Nanobody design against thrombospondin type 1 domain containing 4

Our target is thrombospondin type 1 domain containing 4, an extracellular matrix protein of bony vertebrates, and we work with what may be a single domain of it.

The target sequence is LPVILLLLLGCDDYLGSDKVMDKCGVCGGDNSTCRLVSGLFRHSLTKVGYHKIVEIPEGATKINVTEMVKSKNYLALRSRSGRSIINGNWAIDRPGKYEGGGTMFTYRRPNEISSTAGESFLAEGPTNEILDVYMIFQQPNPGVHYEYLLPSETHTRQEPNHSSRPL

The binder is a nanobody, starting from QVKLQESGGGLVQPGESLTLSCAVSVRSFSKILLGWYRQAPGKQREMVASILRDGPTGYLDSVKGRFTVSRDNTKNTVKLQMNSLKPEDTAIYYCNAAEGRGYGEYDYWGQGTQVTVSS

Folding the sequences together gives this model.
């Protein structure tokens, strides 16, 4: 116990382990249990109001939705059930943390006078339902980048074993 | 059951100003998007100005700095102050309201008011 008490716990809860979380949240993993989904919403819009950007599926992690440059447009987030999480009812919520879809979203809107940074929302996930991302359009769309991780279709166990799926 | 009535259009000379007003008959005025669109003869309707529930505004680039949109939640009105008018601003101007519930497609339009800027 004395030597063990001087060591840091690894992500696998073993003292002295050098394992770290991979990008998919797997301790000691090789980044094979998830895949990156990303896109850029650049559609030319003409009607003021809410326009869907992307649907974030259930199970998504490491969610990042970011407007490319500052504008008078705003991002909005709604659960598939219809509950507004961020920027509903034509109102603009304060930057901060908002619970939705089984995770916590951090909503940022840079307010420095000289800043050109767009707004964003970030969440660790995993989501427990489909979430709908909208733009509240008022000005030409400068582009919105989105990305998230999804579990891969390949079965992966904690122990090294690459056996095929049962039939 | 949203009704919109525009007023304040007319004939003016270049460089003059007009104020358009839209009276909005709704149950929850503070919960709707309001905006102004215009349509010149032979052209598509275009957004001129919009104002969100809590005050953020948007403008067509060609009118930015000359036009100002505002809303009065106590009088249920939205206004468009148009300064430094140019002949190319000649159009029918429409008030528009959209309900935020469900992020829906429920748009309401006024009948329009003519603005003519003579040369």
């Amino acid at each position: 116990l004395p030597v063990i008490l001087l060591l840091l716990l690894g992500c696998d809860d073993y003292l002295g382990s050098d394992k770290v979380m991979d990008k998919c949240g797997v301790c000691g993993g090789d980044n094979s249990t998830c895949r990156l989904v990303s896109g850029l919403f650049r559609h030319s819009l003409t009607k003021v109001g809410y326009h869907k950007i992307v649907e974030i599926p259930e199970g998504a992690t490491k969610i990042n939705v970011t407007e490319m440059v500052k504008s008078k447009n705003y991002l909005a987030l709604r659960s598939r059930s219809g509950r507004s999480i961020i920027n509903g009812n034509w109102a603009i919520d304060r930057p901060g943390k908002y619970e939705g879809g089984g995770t916590m979203f951090t909503y940022r809107r840079p307010n420095e006078i000289s800043s050109t940074a767009g707004e964003s929302f970030l969440a660790e996930g995993p989501t427990n339902e489909i979430l709908d991302v909208y733009m509240i359009f008022q000005q030409p769309n400068p582009g919105v980048h989105y990305e998230y991780l999804l579990p891969s279709e390949t079965h992966t166990r904690q122990e090294p074993n690459h056996s095929s799926r049962p039939l | 059951q949203v009704k919109l009535q525009e007023s304040g259009g007319g004939l003016v000379q270049p460089g003059e100003s007009l104020t358009l007003s839209c009276a909005v008959s709704v149950r929850s005025f503070s919960k709707i998007l309001l905006g102004w669109y215009r349509q010149a003869p032979g052209k598509q309707r275009e957004m001129v100005a919009s104002i969100l529930r809590d005050g953020p505004t948007g403008y067509l680039d060609s009118v930015k700095g000359r036009f100002t949109v505002s809303r009065d939640n106590t009088k249920n009105t939205v206004k468009l102050q148009m300064n430094s008018l140019k002949p190319e601003d000649t159009a029918i101007y429409y008030c528009n309201a959209a309900e935020g519930r469900g992020y829906g497609e429920y748009d309401y339009w006024g009948q329009g008011t003519q603005v003519t800027v003579s040369s």

The site on the target combines strand residues G49, Y50, Y74, R78 and I136 with loop residues T46, K47, V48, K72, S81, G82, N89, W90, A91, I92, Q138 and Q139. Both chains are numbered sequentially, without an antibody numbering scheme. Every structure and outcome here is computed, and none has been confirmed by experiment. Each candidate makes substitutions in the template, the best binder so far, and is compared with it.

We begin with L33A, in the binder's CDR1. The starting design has no reliable placement on the target, so we cannot say what the leucine touches. The result is a large predicted gain, and this candidate becomes the template. The nanobody now settles onto the site with A33 against target W90. Probably the small methyl group leaves room for the broad tryptophan ring where leucine would crowd it.

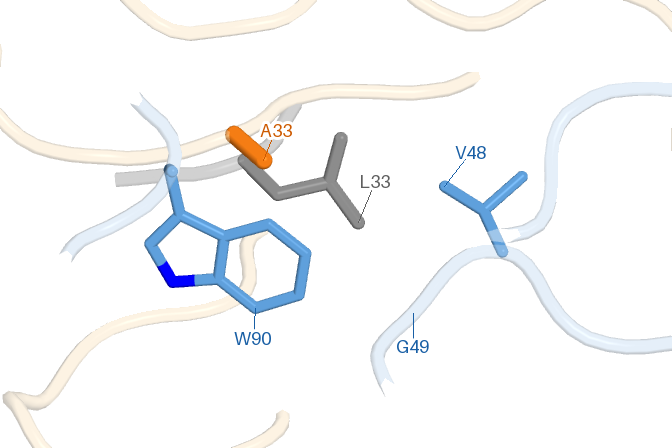
L33A is shown near target V48, G49 and W90, with the old side chain gray, the new one orange and target residues blue. Here and below, any dashes link polar atoms that lie close in one sampled model; the description keeps to bonds found in a majority of the models.

Next comes D54G in CDR2, where the aspartate only grazes target A91 and I92. The substitution is predicted to be tolerated, with no real change, and we keep the template. Glycine makes no lasting contact, which suggests that the aspartate contributes little.

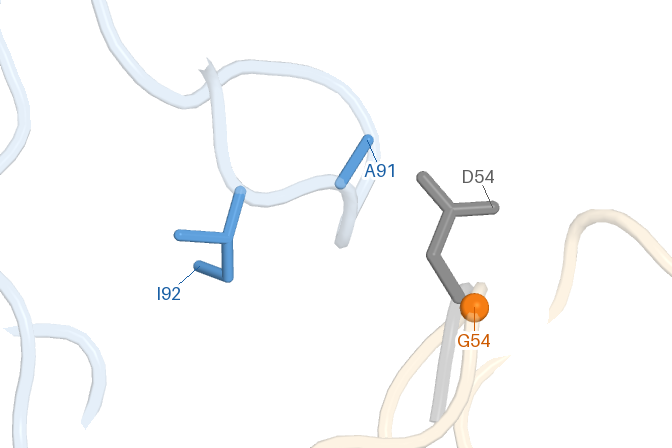
D54G is shown beside target A91 and I92.

Staying in CDR2, consider L52S+P56K. The leucine lies against target Y74, I92, I136 and Q138, and the proline against Y74 and I92. This pair is predicted to destabilize the complex greatly, and the binder loses its defined placement. Serine is probably too small and polar to cover this largely hydrophobic patch, and lysine may bring a positive charge close to target K72. Either could be responsible.

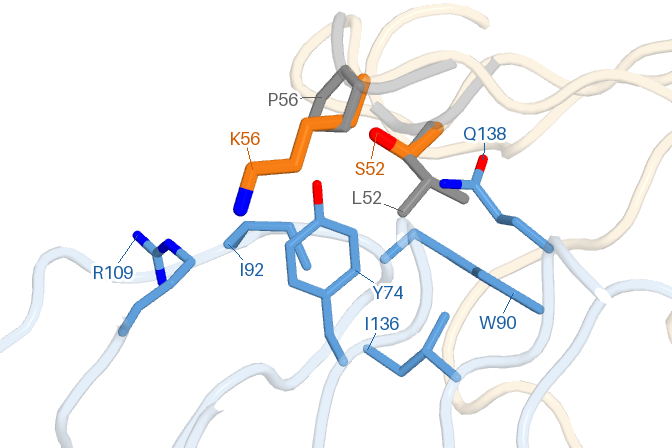
L52S+P56K is laid onto the template's pose near target Y74, I92, I136 and Q138.

K31N+G100M pairs a CDR1 lysine that brushes target N89 and W90 with a CDR3 glycine that hardly reaches W90. The candidate scores above the template and replaces it. N31 remains peripheral, but M100 rests on target Y50 and W90. Elsewhere in CDR3, Y103 now meets target G82, while E105 lies against W90 and hydrogen bonds to the backbone of Y50. A flexible, nonpolar methionine suits aromatic neighbors and may help seat the loop, although we cannot separate its effect from that of K31N.

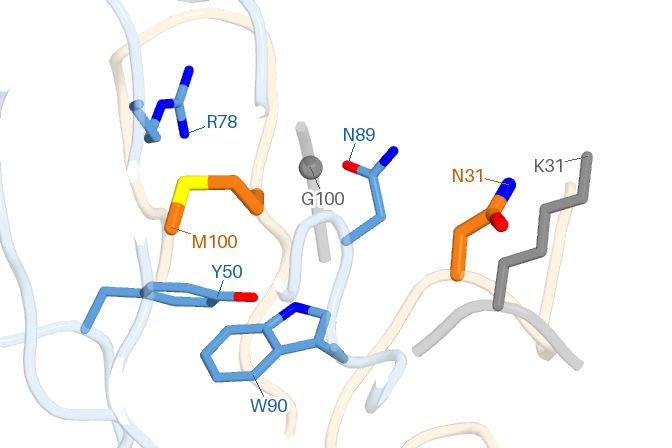
K31N+G100M is shown with target Y50, R78, N89 and W90.

Now take P56D+A98L+G104E. In CDR2, P56 touches target Y74. In CDR3, A98 lies against target W90 and hydrogen bonds to it through the backbone, while G104 has no persistent contact. Together they give a predicted gain, and all three enter the template.

D56 still touches target Y74, and adds a salt bridge with K72 and hydrogen bonds to Y74 and Q138. L98 keeps the backbone bond and reaches target V48 as well as W90. E104 stays off the target, while binder G58 gains a backbone hydrogen bond to target Q138. Better polar pairing and fuller hydrophobic packing are both plausible explanations.

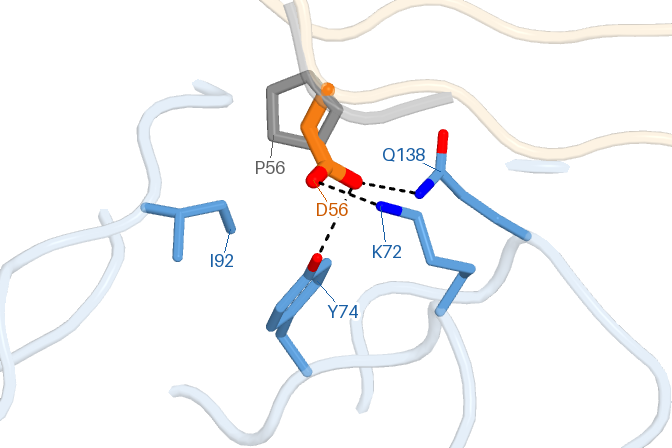
P56D is shown among target K72, Y74, I92 and Q138.

A33Y+E105I changes two binder residues that lie against target W90, and the glutamate also hydrogen bonds to the backbone of target Y50. The predicted loss is large, with no dependable binding arrangement left. Tyrosine probably overfills the space that suited alanine, and an isoleucine side chain cannot make the glutamate's hydrogen bond. We cannot tell how much each matters.

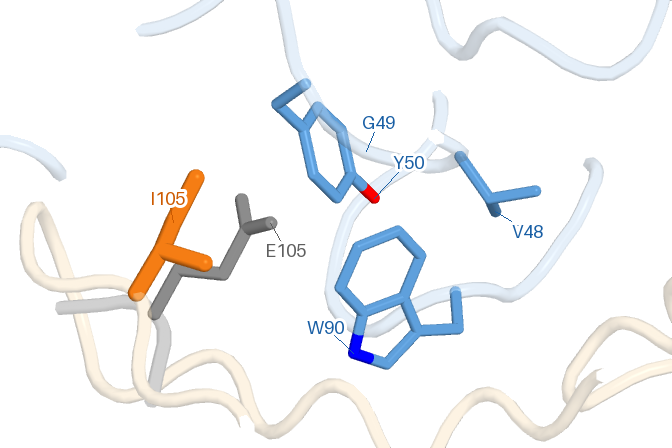
A33Y+E105I is laid onto the template's pose, with E105I shown near target V48, G49, Y50 and W90.

In Y103I, the CDR3 tyrosine being replaced rests on target S81 and G82. This candidate scores level with the template, which stays. Isoleucine keeps the contact with G82 and gives up S81, so an aromatic ring seems unnecessary here.

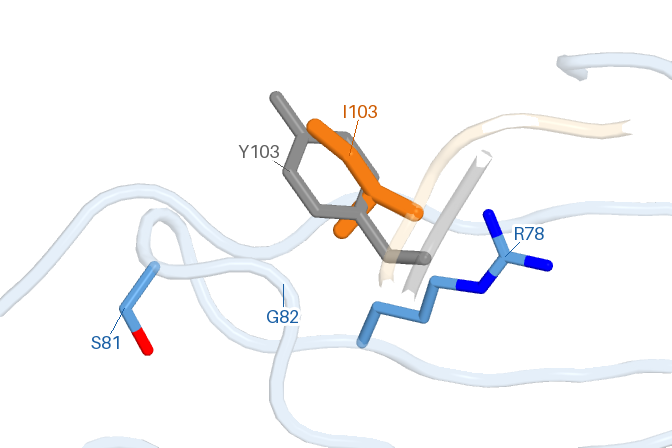
Y103I is shown with target R78, S81 and G82.

Back in CDR2, we have S50N+R53I. The serine touches target V48 and Q138 and hydrogen bonds to Q138. The arginine lies on target W90, pairs with it backbone to backbone, and hydrogen bonds to the backbone of N89. The candidate scores below the template.

N50 retains the V48 contact and the bond to Q138, while I53 touches W90 and A91 but makes neither of the arginine's hydrogen bonds. Binder M100 picks up target N89, but L52 loses target I136 and G58 loses its bond to Q138. CDR2 appears less well anchored, through either substitution or both.

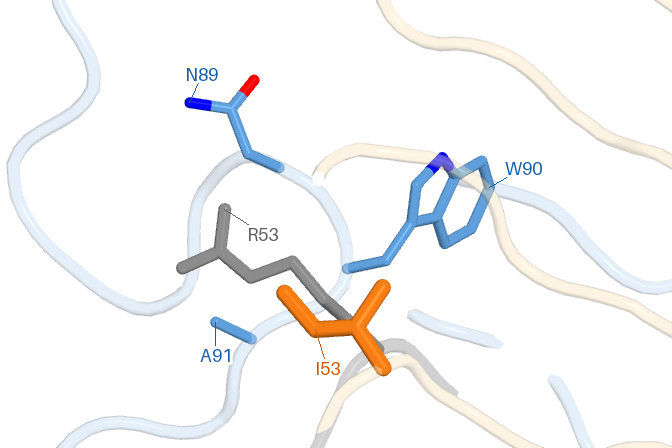
R53I is shown beside target N89, W90 and A91.

I32F+M100L alters a CDR1 isoleucine that just skims target W90 and the CDR3 methionine lying on Y50 and W90. The pair is predicted to be tolerated, without an advantage, so it is not carried forward. F32 stays marginal, and L100 covers the same rings as methionine. Binder D54 gains contact with target A91 and Y103 bonds to the backbone of target G82, while L52 slips off target Y74. Either nonpolar side chain seems to serve at position 100.

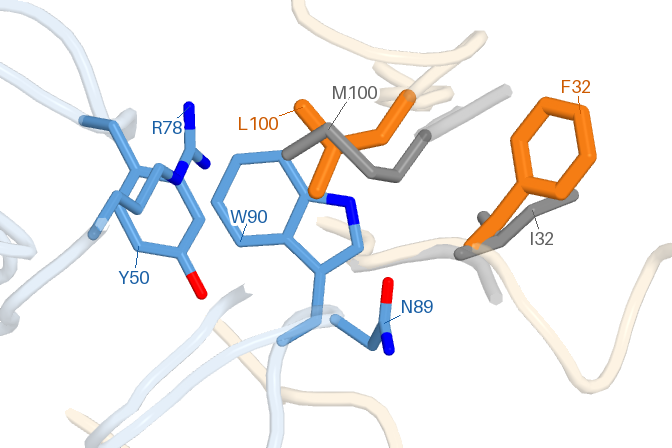
I32F+M100L is shown with target Y50, R78, N89 and W90.

I32Y+I51Y+L52F introduces aromatic rings in CDR1 and CDR2. I32 and I51 only graze target W90 and Q138, respectively, whereas L52 nestles among Y74, W90, I92, I136 and Q138. The candidate scores far below the template, and the binder shifts on the target.

Neither tyrosine makes a lasting contact, and F52 keeps the leucine's partners except I136. Binder Y37 loses target K47, S50 loses V48, and D56 loses its salt bridge with K72. The added bulk may push the binder out of register, either at the interface or by reshaping its own loops.

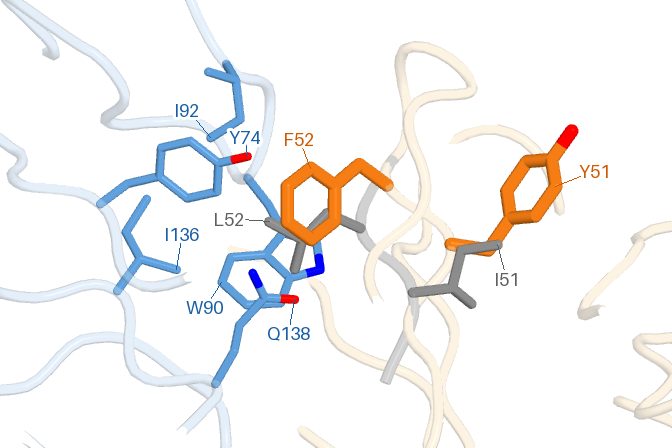
I51Y+L52F is shown near target Y74, W90, I92, I136 and Q138.

D107S replaces a CDR3 aspartate that forms a salt bridge with target K47. We see neither a predicted gain nor a predicted loss, and the template is unchanged. Serine makes no steady contact, and framework W109 also loses touch with K47. The salt bridge may be worth little because water competes for both charges.

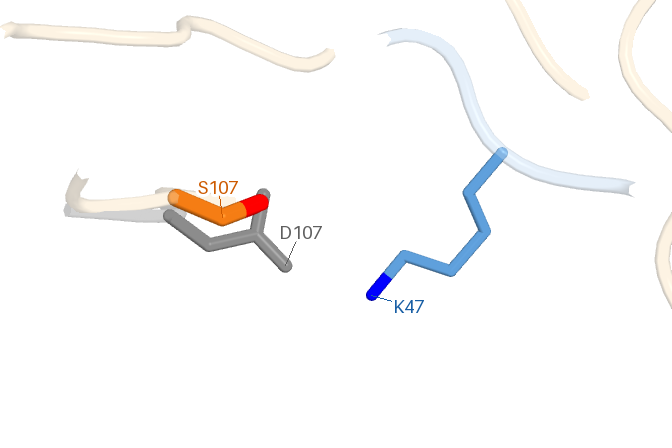
D107S is shown with target K47.

S50K+N96T+D107S combines that substitution with changes to the serine against target V48 and Q138 and to a CDR3 asparagine that brushes K47. It is predicted to be severely damaging, and no reliable placement emerges. Since D107S alone is neutral, suspicion falls on the other two. A long, charged lysine may not fit where serine sits, though N96T could also contribute.

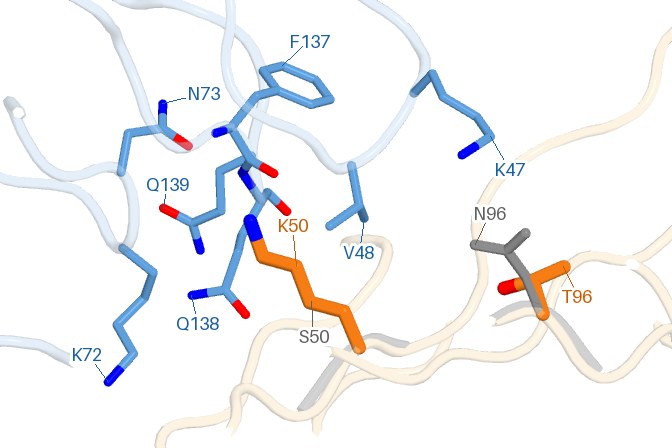
S50K+N96T is laid onto the template's pose near target K47, V48, K72 and Q138.

D54G+D56P+D107A removes three binder aspartates. D54 skims target W90, A91 and I92, D56 bridges to K72 and bonds to Y74 and Q138, and D107 bridges to K47. The candidate scores about the same as the template, which we retain.

G54 and A107 make no persistent contact, while P56 lies against target Y74 and I92. Binder R53 gains target A91, but G58 loses its bond to Q138, M100 leaves Y50 and W109 leaves K47. The contacts do not readily explain so little change. Proline's packing may compensate, and we should be wary of crediting the earlier three-substitution gain to P56D.

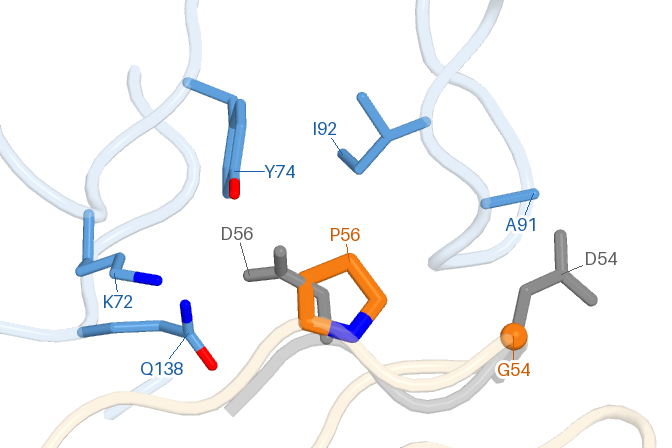
D54G+D56P is shown with target K72, Y74, A91, I92 and Q138.

In N31W+R53M+G58H, the asparagine hardly touches target W90, the arginine bonds to N89 and W90, and the CDR2 glycine bonds through its backbone to Q138. The outcome is a large predicted loss, leaving the binder's position uncertain. Methionine lacks arginine's polar tip, while tryptophan and histidine both add bulk, so several causes are possible.

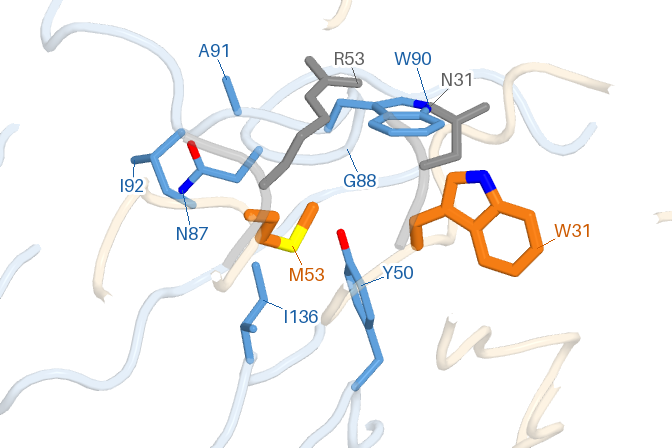
N31W+R53M is shown near target Y50, W90, A91 and I92.

S50N+G58H changes two CDR2 residues that hydrogen bond to target Q138, with the serine also touching V48. This is predicted to destabilize the complex severely, and the binder has no settled position. Because an earlier candidate with N50 stayed on the site, histidine at position 58 is the likelier cause, perhaps by crowding Q138.

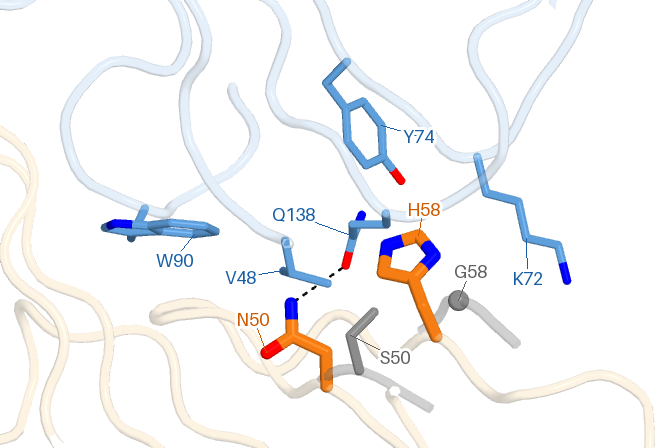
S50N+G58H is shown with target V48, K72, Y74, W90 and Q138.

With S30T+A33L+D54L, we change a CDR1 serine with no lasting contact, the alanine against target W90, and the aspartate that grazes W90, A91 and I92. The candidate scores far below the template and has no convincing placement. Leucine at position 33 takes us back to the starting residue, so renewed crowding of W90 is the simplest inference, though the other substitutions may play a part.

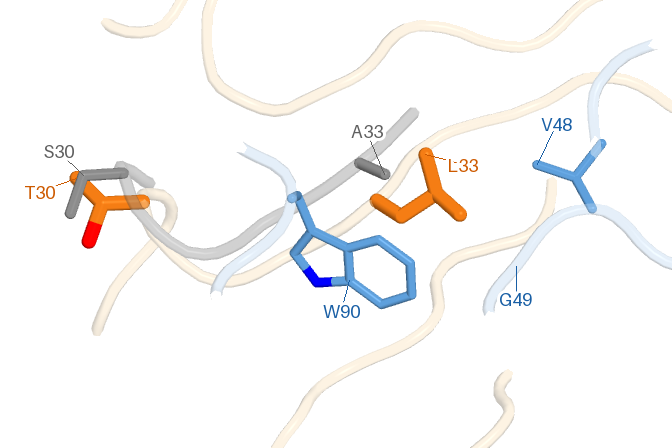
S30T+A33L is laid onto the template's pose near target V48, G49 and W90.

G58L changes only the CDR2 glycine whose backbone bonds to target Q138. It is predicted to be highly damaging, and again no defined complex emerges. Other candidates lose that hydrogen bond at less cost, so the likelier problem is the side chain itself. Leucine may collide with the target or disfavor a backbone shape that glycine allows, which would also fit both histidine candidates.

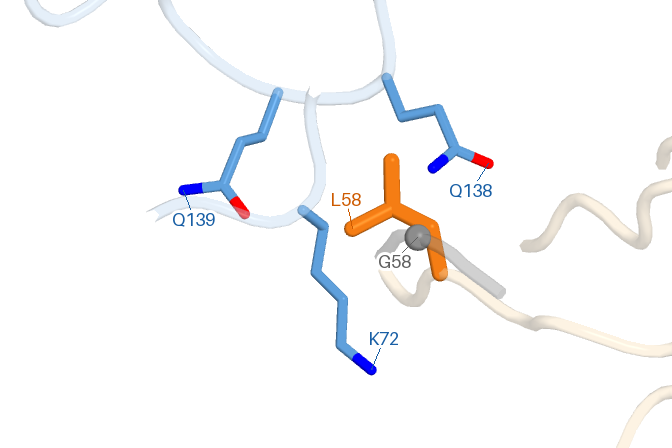
G58L is shown near target K72, Q138 and Q139.

The best design overall therefore carries K31N+L33A+P56D+A98L+G100M+G104E. It scores far above the start and has a confidently predicted interface.

Its sequence is QVKLQESGGGLVQPGESLTLSCAVSVRSFSNIALGWYRQAPGKQREMVASILRDGDTGYLDSVKGRFTVSRDNTKNTVKLQMNSLKPEDTAIYYCNALEMRGYEEYDYWGQGTQVTVSS

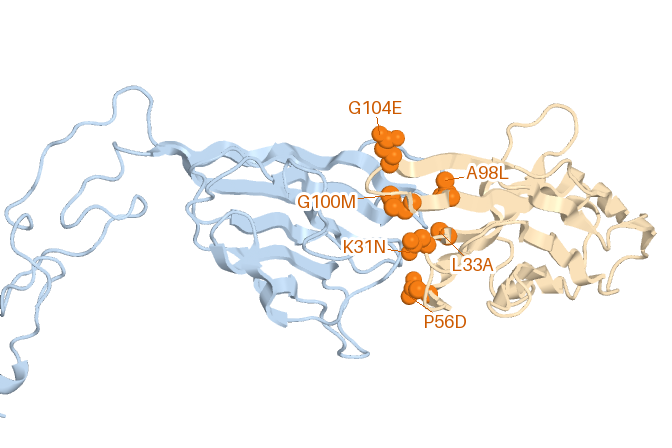
The whole final complex is shown with the target pale blue, the binder pale orange and the side chains that differ from the start as orange spheres.

So what does this target want from a binder? The predictions favor a close fit around target W90, with a small alanine at binder position 33, leucine at 98, and methionine or leucine at 100. Binder E105 completes that surface and bonds to the backbone of target Y50. In CDR2, they favor leucine at 52 against the target's Y74, I92 and I136 patch, arginine at 53 along N89 and W90, and serine at 50 and glycine at 58 beside Q138. Framework Y37 and M47 support the contact around target V48. The evidence is firmest for positions 33 and 58, where single substitutions have large effects.

The predictions leave more freedom at binder positions 54, 103 and 107, and accept aspartate or proline at 56, so the salt bridges with target K47 and K72 appear optional. They argue against bulk at 33 and 58 and, less directly, against serine or phenylalanine at 52, lysine at 50, and nonpolar replacements at 53 and 105.